The target was a response regulator from Shewanella, possibly a single domain of it.

Target sequence: MSKKILRIIIADKKHENRLCIEKQLNSLGYFRIITTASFAEASRLAQVENFQVGLVIIEESLIHTEHFNQLRTQSATPNILVYRTQMFTTWDQTLIGLPDIEALRTVMSNF

Starting nanobody, numbered sequentially along the chain: QVQLQESGGGLVQAGGSLRLSCAASGSLSGIKFMGWYRQAPGKEREFVAGITNAGGAIYADSVKGRFTISRDNDTVYLQMNSLKPEDTAVYYCAASSVFLLYTDRLPDYWGQGTQVTVSS

In silico complex, binder last:
Amino acid sequence: MSKKILRIIIADKKHENRLCIEKQLNSLGYFRIITTASFAEASRLAQVENFQVGLVIIEESLIHTEHFNQLRTQSATPNILVYRTQMFTTWDQTLIGLPDIEALRTVMSNF
Amino acid sequence: QVQLQESGGGLVQAGGSLRLSCAASGSLSGIKFMGWYRQAPGKEREFVAGITNAGGAIYADSVKGRFTISRDNDTVYLQMNSLKPEDTAVYYCAASSVFLLYTDRLPDYWGQGTQVTVSS
């Protein structure tokens, strides 16, 4: 399995979500991953000089609109993926919104 | 600075097909993702399908296998086959400077919407 050099930050309040996404990215060959529960920490890390972050993956509930707009409008801004976790009820109860491997593969093909 | 114009909505019998178009114009260089969302009466708006700059397609589970999103230059299409009454909604085109999965909160630009009505 090839190792990708892209640096990725995953921001989600829930540890199990961060772990799930990291494992999926590992299966796609991405290992340079930092996880955090904080948008502020994710944003700070994405702006560290000489630490080139290529992608920030953020759960929607962490986002503060003003700081998010600053993050995504700079010319050296990393790519950003935002997702929303939701529970919806079917007759057999299904959780959706967390990126699955197919959705991540689709987004990662842009890198 | 991005304008989105939908077309192609209408009334169709269950099992039928419609093709929606979204023509995008303006300053498109920063757009990473375009997609379709829908809102049925009394319901929250939900993601339907999206397409990335590289042409990768993402679908809500409820439409997989029935709907196909595609792109030709600055126009995005949604081919809707095997339509069901529960697909009845206003369908919105949206565009974003970031990649989006399942969220309707962060698209930067929205079209005016086009009504799709599926009768049984």

All structures and binding outcomes here were computed rather than measured.

## Step 1: Positions 57 and 99

Changing the binder's Ala57 to Leu and Phe99 to Trp seemed, in the prediction, to hurt binding badly. In CDR3, Phe99 had packed against the target's Asn79, Leu81, Val107, Asn110 and Phe111, with backbone hydrogen bonds to Ile80 and Val82. Trp kept these and reached Leu55, but the binder lost contacts with Thr106, Asn110 and Tyr83 elsewhere. In CDR2, Ala57 had grazed the target's Thr106, and Leu found no steady partner. The larger ring may have displaced its neighbors, though neither mutation was tested alone. The starting design remained the reference, the best so far.

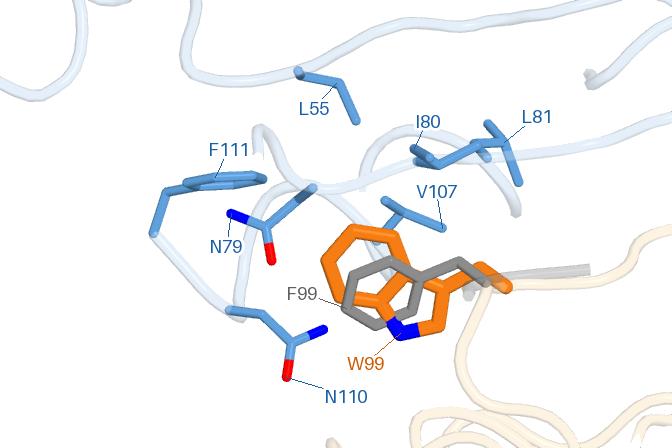
Phe99 to Trp beside the target's Leu81, Val107 and Phe111, with the old side chain gray, the new one orange and target residues blue. Here and below, any dashes link polar atoms that lie close in one sampled model; some don't hold up in repeat predictions, and the text doesn't count them.

## Step 2: Position 98

When Val98 to Trp was put into the binder, predicted affinity fell sharply. Valine had nestled against the target's Phe68, Arg72 and Ile80, whereas the variant could not be placed reliably. The site probably lacked room for an indole ring, and valine stayed.

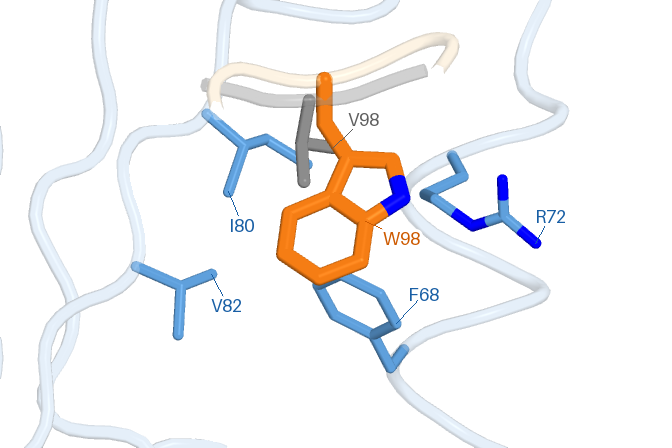
Val98 to Trp with the target's Phe68, Arg72, Ile80 and Val82.

## Step 3: Position 103

The Thr103 to Trp variant was predicted to lose much of its affinity. This CDR3 threonine had hydrogen-bonded to the target's Glu60, and with Trp no dependable complex emerged. Trading a small hydroxyl-bearing side chain for a bulky ring plausibly cost that bond and crowded the site. The mutation was dropped.

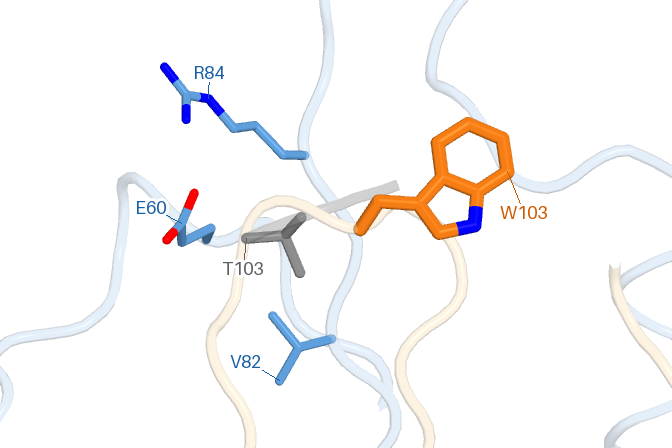
Thr103 to Trp with the target's Glu60, Val82 and Arg84.

## Step 4: Position 99

For Phe99 to Gly, the computed verdict was strongly unfavorable, and the binder's position became uncertain. Glycine had no side chain to cover the target's Leu81, Val107 and Phe111, so the mutation likely removed a hydrophobic anchor. The reference was unchanged.

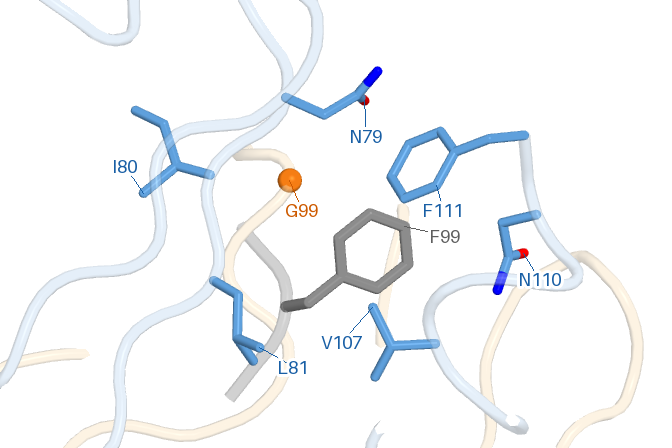
Phe99 to Gly, laid onto the earlier design's pose, with the target's Leu81, Val107 and Phe111.

## Step 5: Position 54

Ala54 to Arg, in CDR2, appeared to help predicted binding. Like alanine, arginine packed against the target's Asn110 and hydrogen-bonded to it through the backbone, so local contacts did not explain the gain. Elsewhere, the binder's Lys64 formed a salt bridge with the target's Asp100, although the binder's Asp61 also approached that like charge. A small adjustment of the whole binder may have been responsible. This variant became the reference.

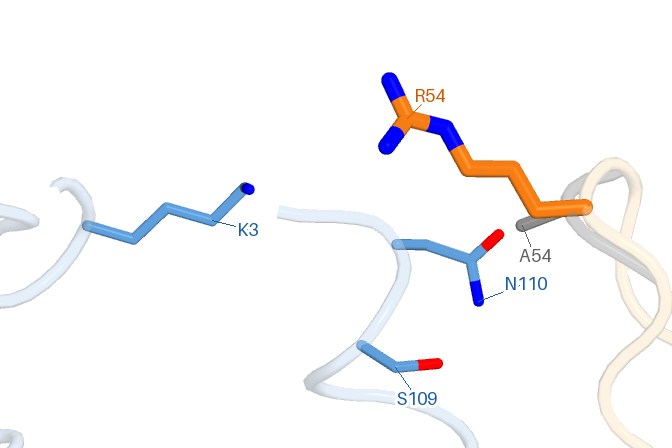
Ala54 to Arg with the target's Lys3, Ser109 and Asn110.

## Step 6: Position 101

With Leu101 to Pro in the binder, modelled affinity dropped steeply. This CDR3 leucine had packed on the target's Leu81, Tyr83, Pro99, Ala103 and Val107, while its backbone bonded to Val82 and Arg84. Proline only brushed the target's Leu95 and Ile96. The pose shifted, and the binder's Phe99 left the target's Phe111. Proline lacks an amide hydrogen and restricts the backbone, so it probably broke the pairing with the target's strand. Leucine was retained.

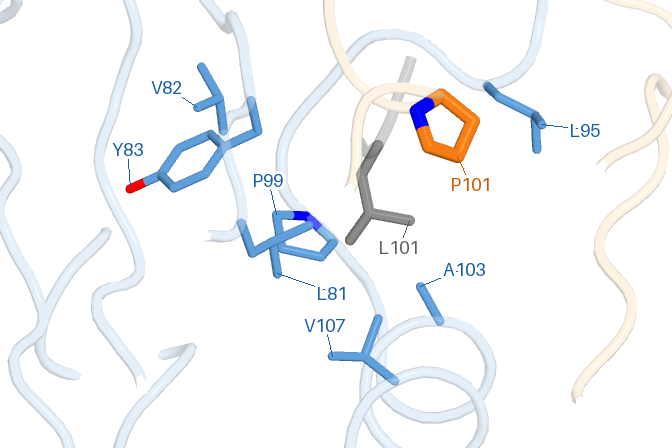
Leu101 to Pro with the target's Leu81, Val82, Tyr83 and Leu95.

## Step 7: Position 106

The Leu106 to Tyr variant was predicted to gain a great deal of affinity. Leucine, late in CDR3, had rested on the target's Phe68 and Val82. Tyrosine kept both and extended to Ile63, suggesting that a broad aromatic ring covered this hydrophobic patch more fully. The binder's Asp61 also moved away from the target's Asp100, perhaps easing repulsion. The variant became the reference, carrying Arg54 with it.

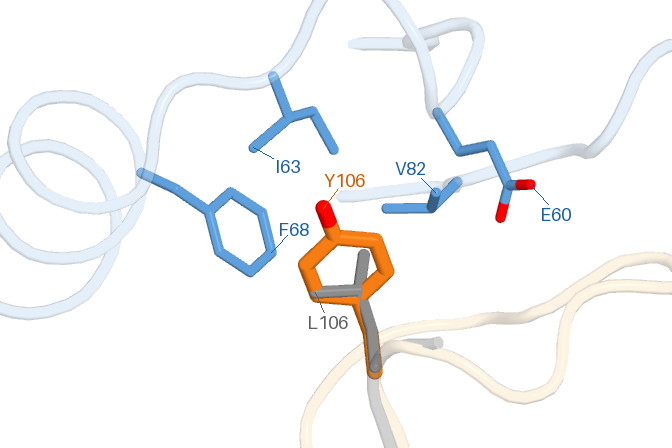
Leu106 to Tyr with the target's Glu60, Ile63, Phe68 and Val82.

## Step 8: Positions 98 and 105

For Val98 to Ala together with Arg105 to His, the predicted verdict was unfavorable. Alanine still touched the target's Ile80 but no longer reached Phe68. Histidine relieved the like-charge approach of the binder's Arg105 to the target's Arg84, but made only marginal contact there and at Glu60. The binder's Tyr106 gained Glu60, while its Thr103 lost Arg84. Reduced packing at position 98 was a plausible cause, though the effects could not be separated. Neither mutation was kept.

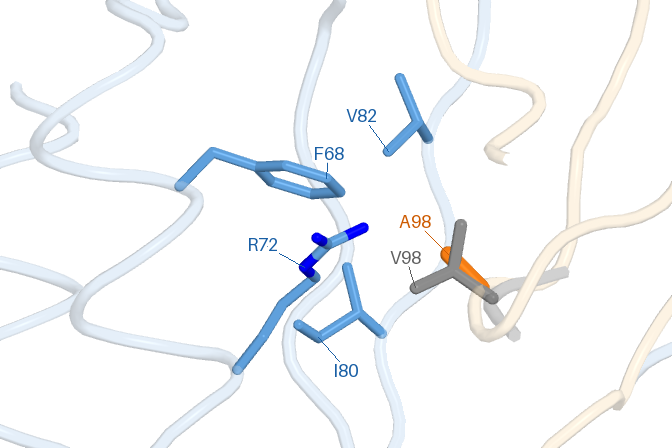
Val98 to Ala with the target's Phe68, Arg72, Ile80 and Val82.

## Step 9: Position 58

Ile58 to Val, in CDR2, seemed to hurt computed binding. Both residues packed on the target's Thr106, but the variant lost the backbone hydrogen bond between the binder's Arg54 and the target's Asn110. The shorter side chain may have changed how CDR2 sat against this helix. Isoleucine stayed.

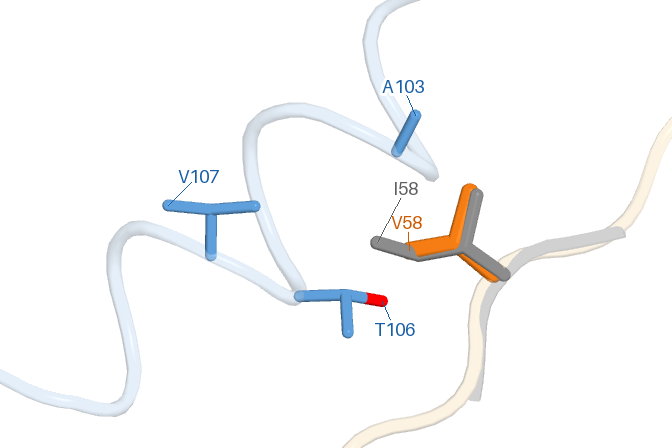
Ile58 to Val with the target's Ala103, Thr106 and Val107.

## Step 10: Positions 97 and 106

When Ser97 to Asp and Tyr106 to Phe were introduced together, predicted affinity rose. In the reference, this CDR3 serine had made only glancing contact with the target's Arg72, whereas aspartate formed a salt bridge with it. Phenylalanine preserved the packing on the target's Ile63, Phe68 and Val82 and added Glu60, so the hydroxyl appeared dispensable. Either the charge pair or the ring's fit could have supplied the gain. Both mutations entered the new reference.

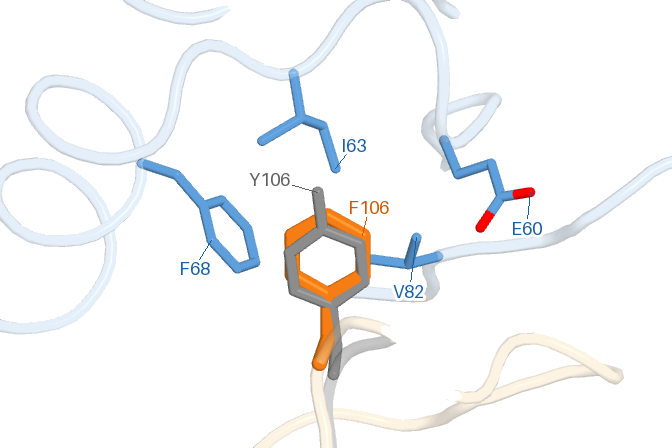
Tyr106 to Phe with the target's Glu60, Ile63, Phe68 and Val82.

## Step 11: Position 99

The Phe99 to Leu variant was expected to lose affinity. Leucine preserved the backbone bonds and the packing on the target's Leu81, Val107 and Phe111, but gave up Asn79 and Asn110. The binder's Leu101 also lost the target's Ala103. Hydrophobic character alone was apparently insufficient without the reach of the phenyl ring, and the reference stood.

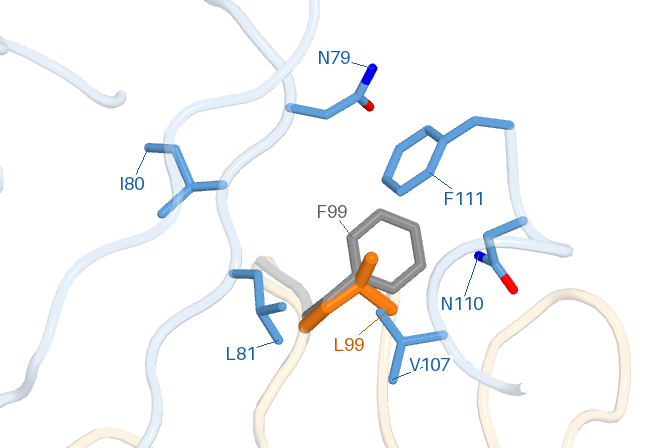
Phe99 to Leu with the target's Asn79, Leu81, Val107, Asn110 and Phe111.

## Step 12: Positions 101 and 102

For Leu101 to Phe combined with Tyr102 to Thr, the modelled verdict was unfavorable. Phenylalanine left the target's Leu81 and Val107 for Gly97, Leu98 and Pro99, and lost the backbone bond to Arg84. The binder's Tyr102 had packed on the target's Gln86, Asp100 and Ala103 and hydrogen-bonded to Asp100. Threonine bonded instead to the backbone of Arg84 and Gly97. These new contacts apparently did not make up for the old ones, and both mutations were discarded.

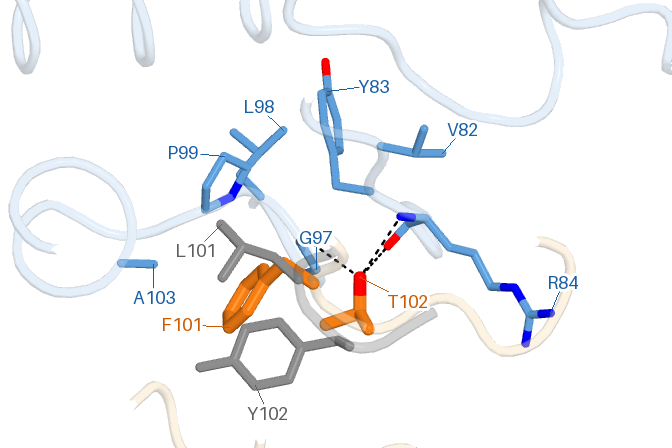
Leu101 to Phe and Tyr102 to Thr with the target's Tyr83, Arg84, Gly97 and Pro99.

## Step 13: Position 101

Leu101 to Phe on its own appeared to weaken predicted binding. The ring kept all of leucine's contacts and added the target's Pro99 and Leu104. However, the binder's Leu100 lost its packing on the target's Val82, and its Thr103 lost that on Arg84. The extra bulk probably gained local contact at the expense of the surrounding loop's fit. The reference kept leucine.

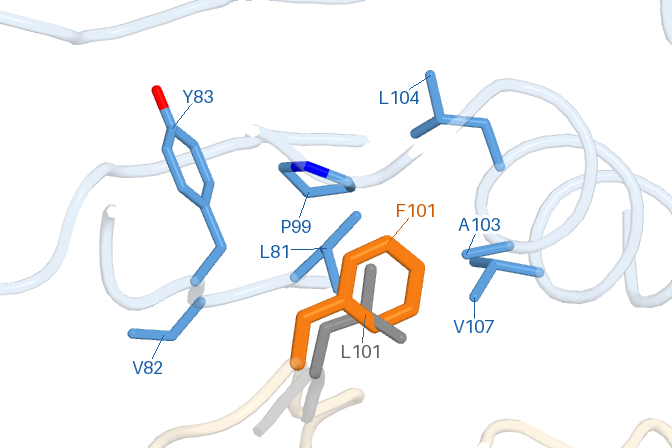
Leu101 to Phe with the target's Leu81, Tyr83, Pro99, Ala103 and Leu104.

## Step 14: Positions 58 and 98

When Ile58 to Arg and Val98 to Phe went into the binder, computed affinity fell markedly. Arginine left the target's Thr106 to form a salt bridge with Asp100 and pack on Glu102 and Ala103. Phenylalanine added the target's Val82 to valine's contacts. Meanwhile, the binder's Phe99 lost Asn79 and Phe111, and its Thr52 lost a hydrogen bond to Asn110. Crowding at position 98 would agree with step 2, but arginine could also have drawn CDR2 out of place. Neither was carried forward.

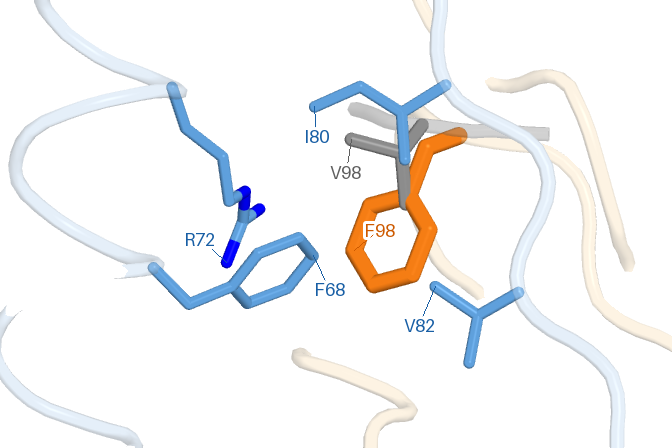
Val98 to Phe with the target's Phe68, Arg72, Ile80 and Val82.

## Step 15: Position 99

The Phe99 to Gly variant, now made from the current reference, was predicted to lose much of its affinity. This time the binder could be placed, and glycine retained the backbone bonds to the target's Ile80 and Val82. All the ring's packing vanished, along with contacts from the binder's Thr52, Leu101 and Thr103. Backbone pairing seemed unable to compensate for the missing side chain, so phenylalanine remained.

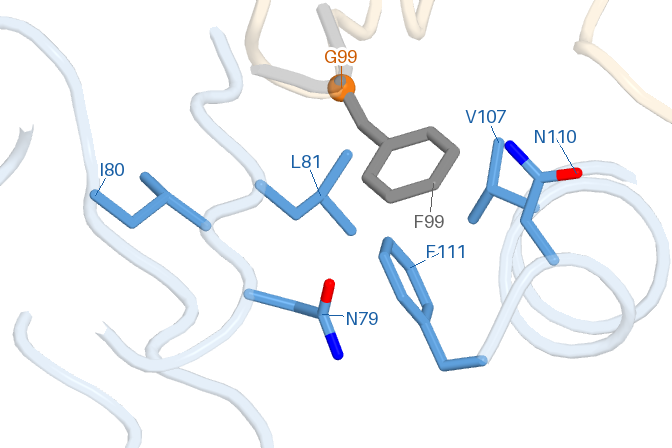
Phe99 to Gly with the target's Ile80, Leu81, Val107 and Phe111.

## Step 16: Positions 99 and 106

For Phe99 to Asp with Phe106 to Lys, the predicted verdict was heavily unfavorable, and no reliable binding arrangement was found. One ring had covered the target's Leu81, Val107 and Phe111, and the other Ile63, Phe68 and Val82. Burying charges against such nonpolar surfaces would likely be costly, although each mutation's share was unknown. The reference was left unchanged.

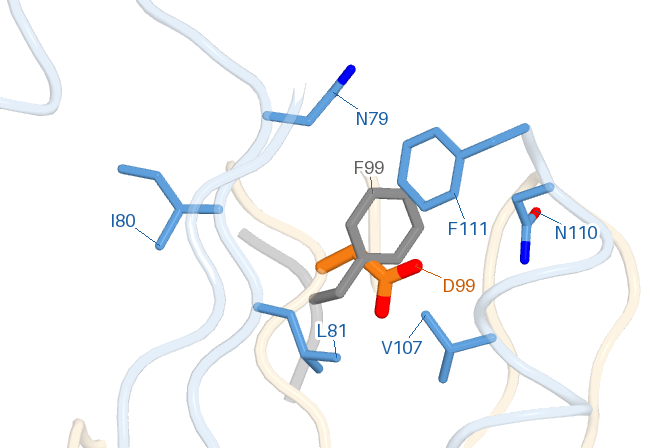
Phe99 to Asp, laid onto the earlier design's pose, with the target's Leu81, Val107 and Phe111.

## The final design and the target's preferences

The best design was the reference from step 10, which differed from the start by Ala54 to Arg, Ser97 to Asp and Leu106 to Phe. It was predicted to bind far better than the starting nanobody, with a confidently modelled interface.

Final sequence: QVQLQESGGGLVQAGGSLRLSCAASGSLSGIKFMGWYRQAPGKEREFVAGITNRGGAIYADSVKGRFTISRDNDTVYLQMNSLKPEDTAVYYCAASDVFLLYTDRFPDYWGQGTQVTVSS

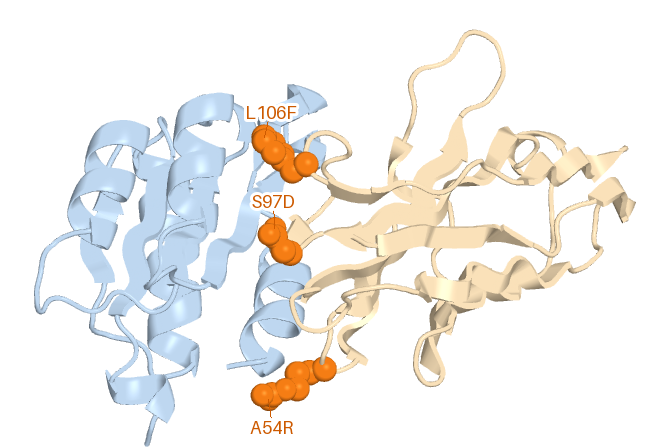
The whole final complex, with the target pale blue, the binder pale orange and side chains that differ from the start as orange spheres.

The predictions favored a CDR3 that paired its backbone, at positions 99 and 101, with the target's strand from Ile80 to Arg84. Around that pairing, they favored closely sized hydrophobic side chains: compact valine at 98, phenylalanine at 99, leucine at 101, and an aromatic ring at 106 over the target's Ile63, Phe68 and Val82.

Polar contacts completed the modelled interface. The binder's Asp97 and Asp108 faced the target's Arg72, Asp104 faced Arg84, Thr103 bonded to Glu60, and Tyr102 bonded to Asp100. In CDR2, the predictions preferred Ile58 against the target's Thr106 and arginine at 54, which joined Thr52 in contacting Asn110.

They disfavored proline at 101, added bulk at 98, 101 or 103, smaller residues at 58 or 99, and charges replacing the aromatic anchors together. Extra contacts at a mutated position were a poor guide whenever neighboring residues lost theirs.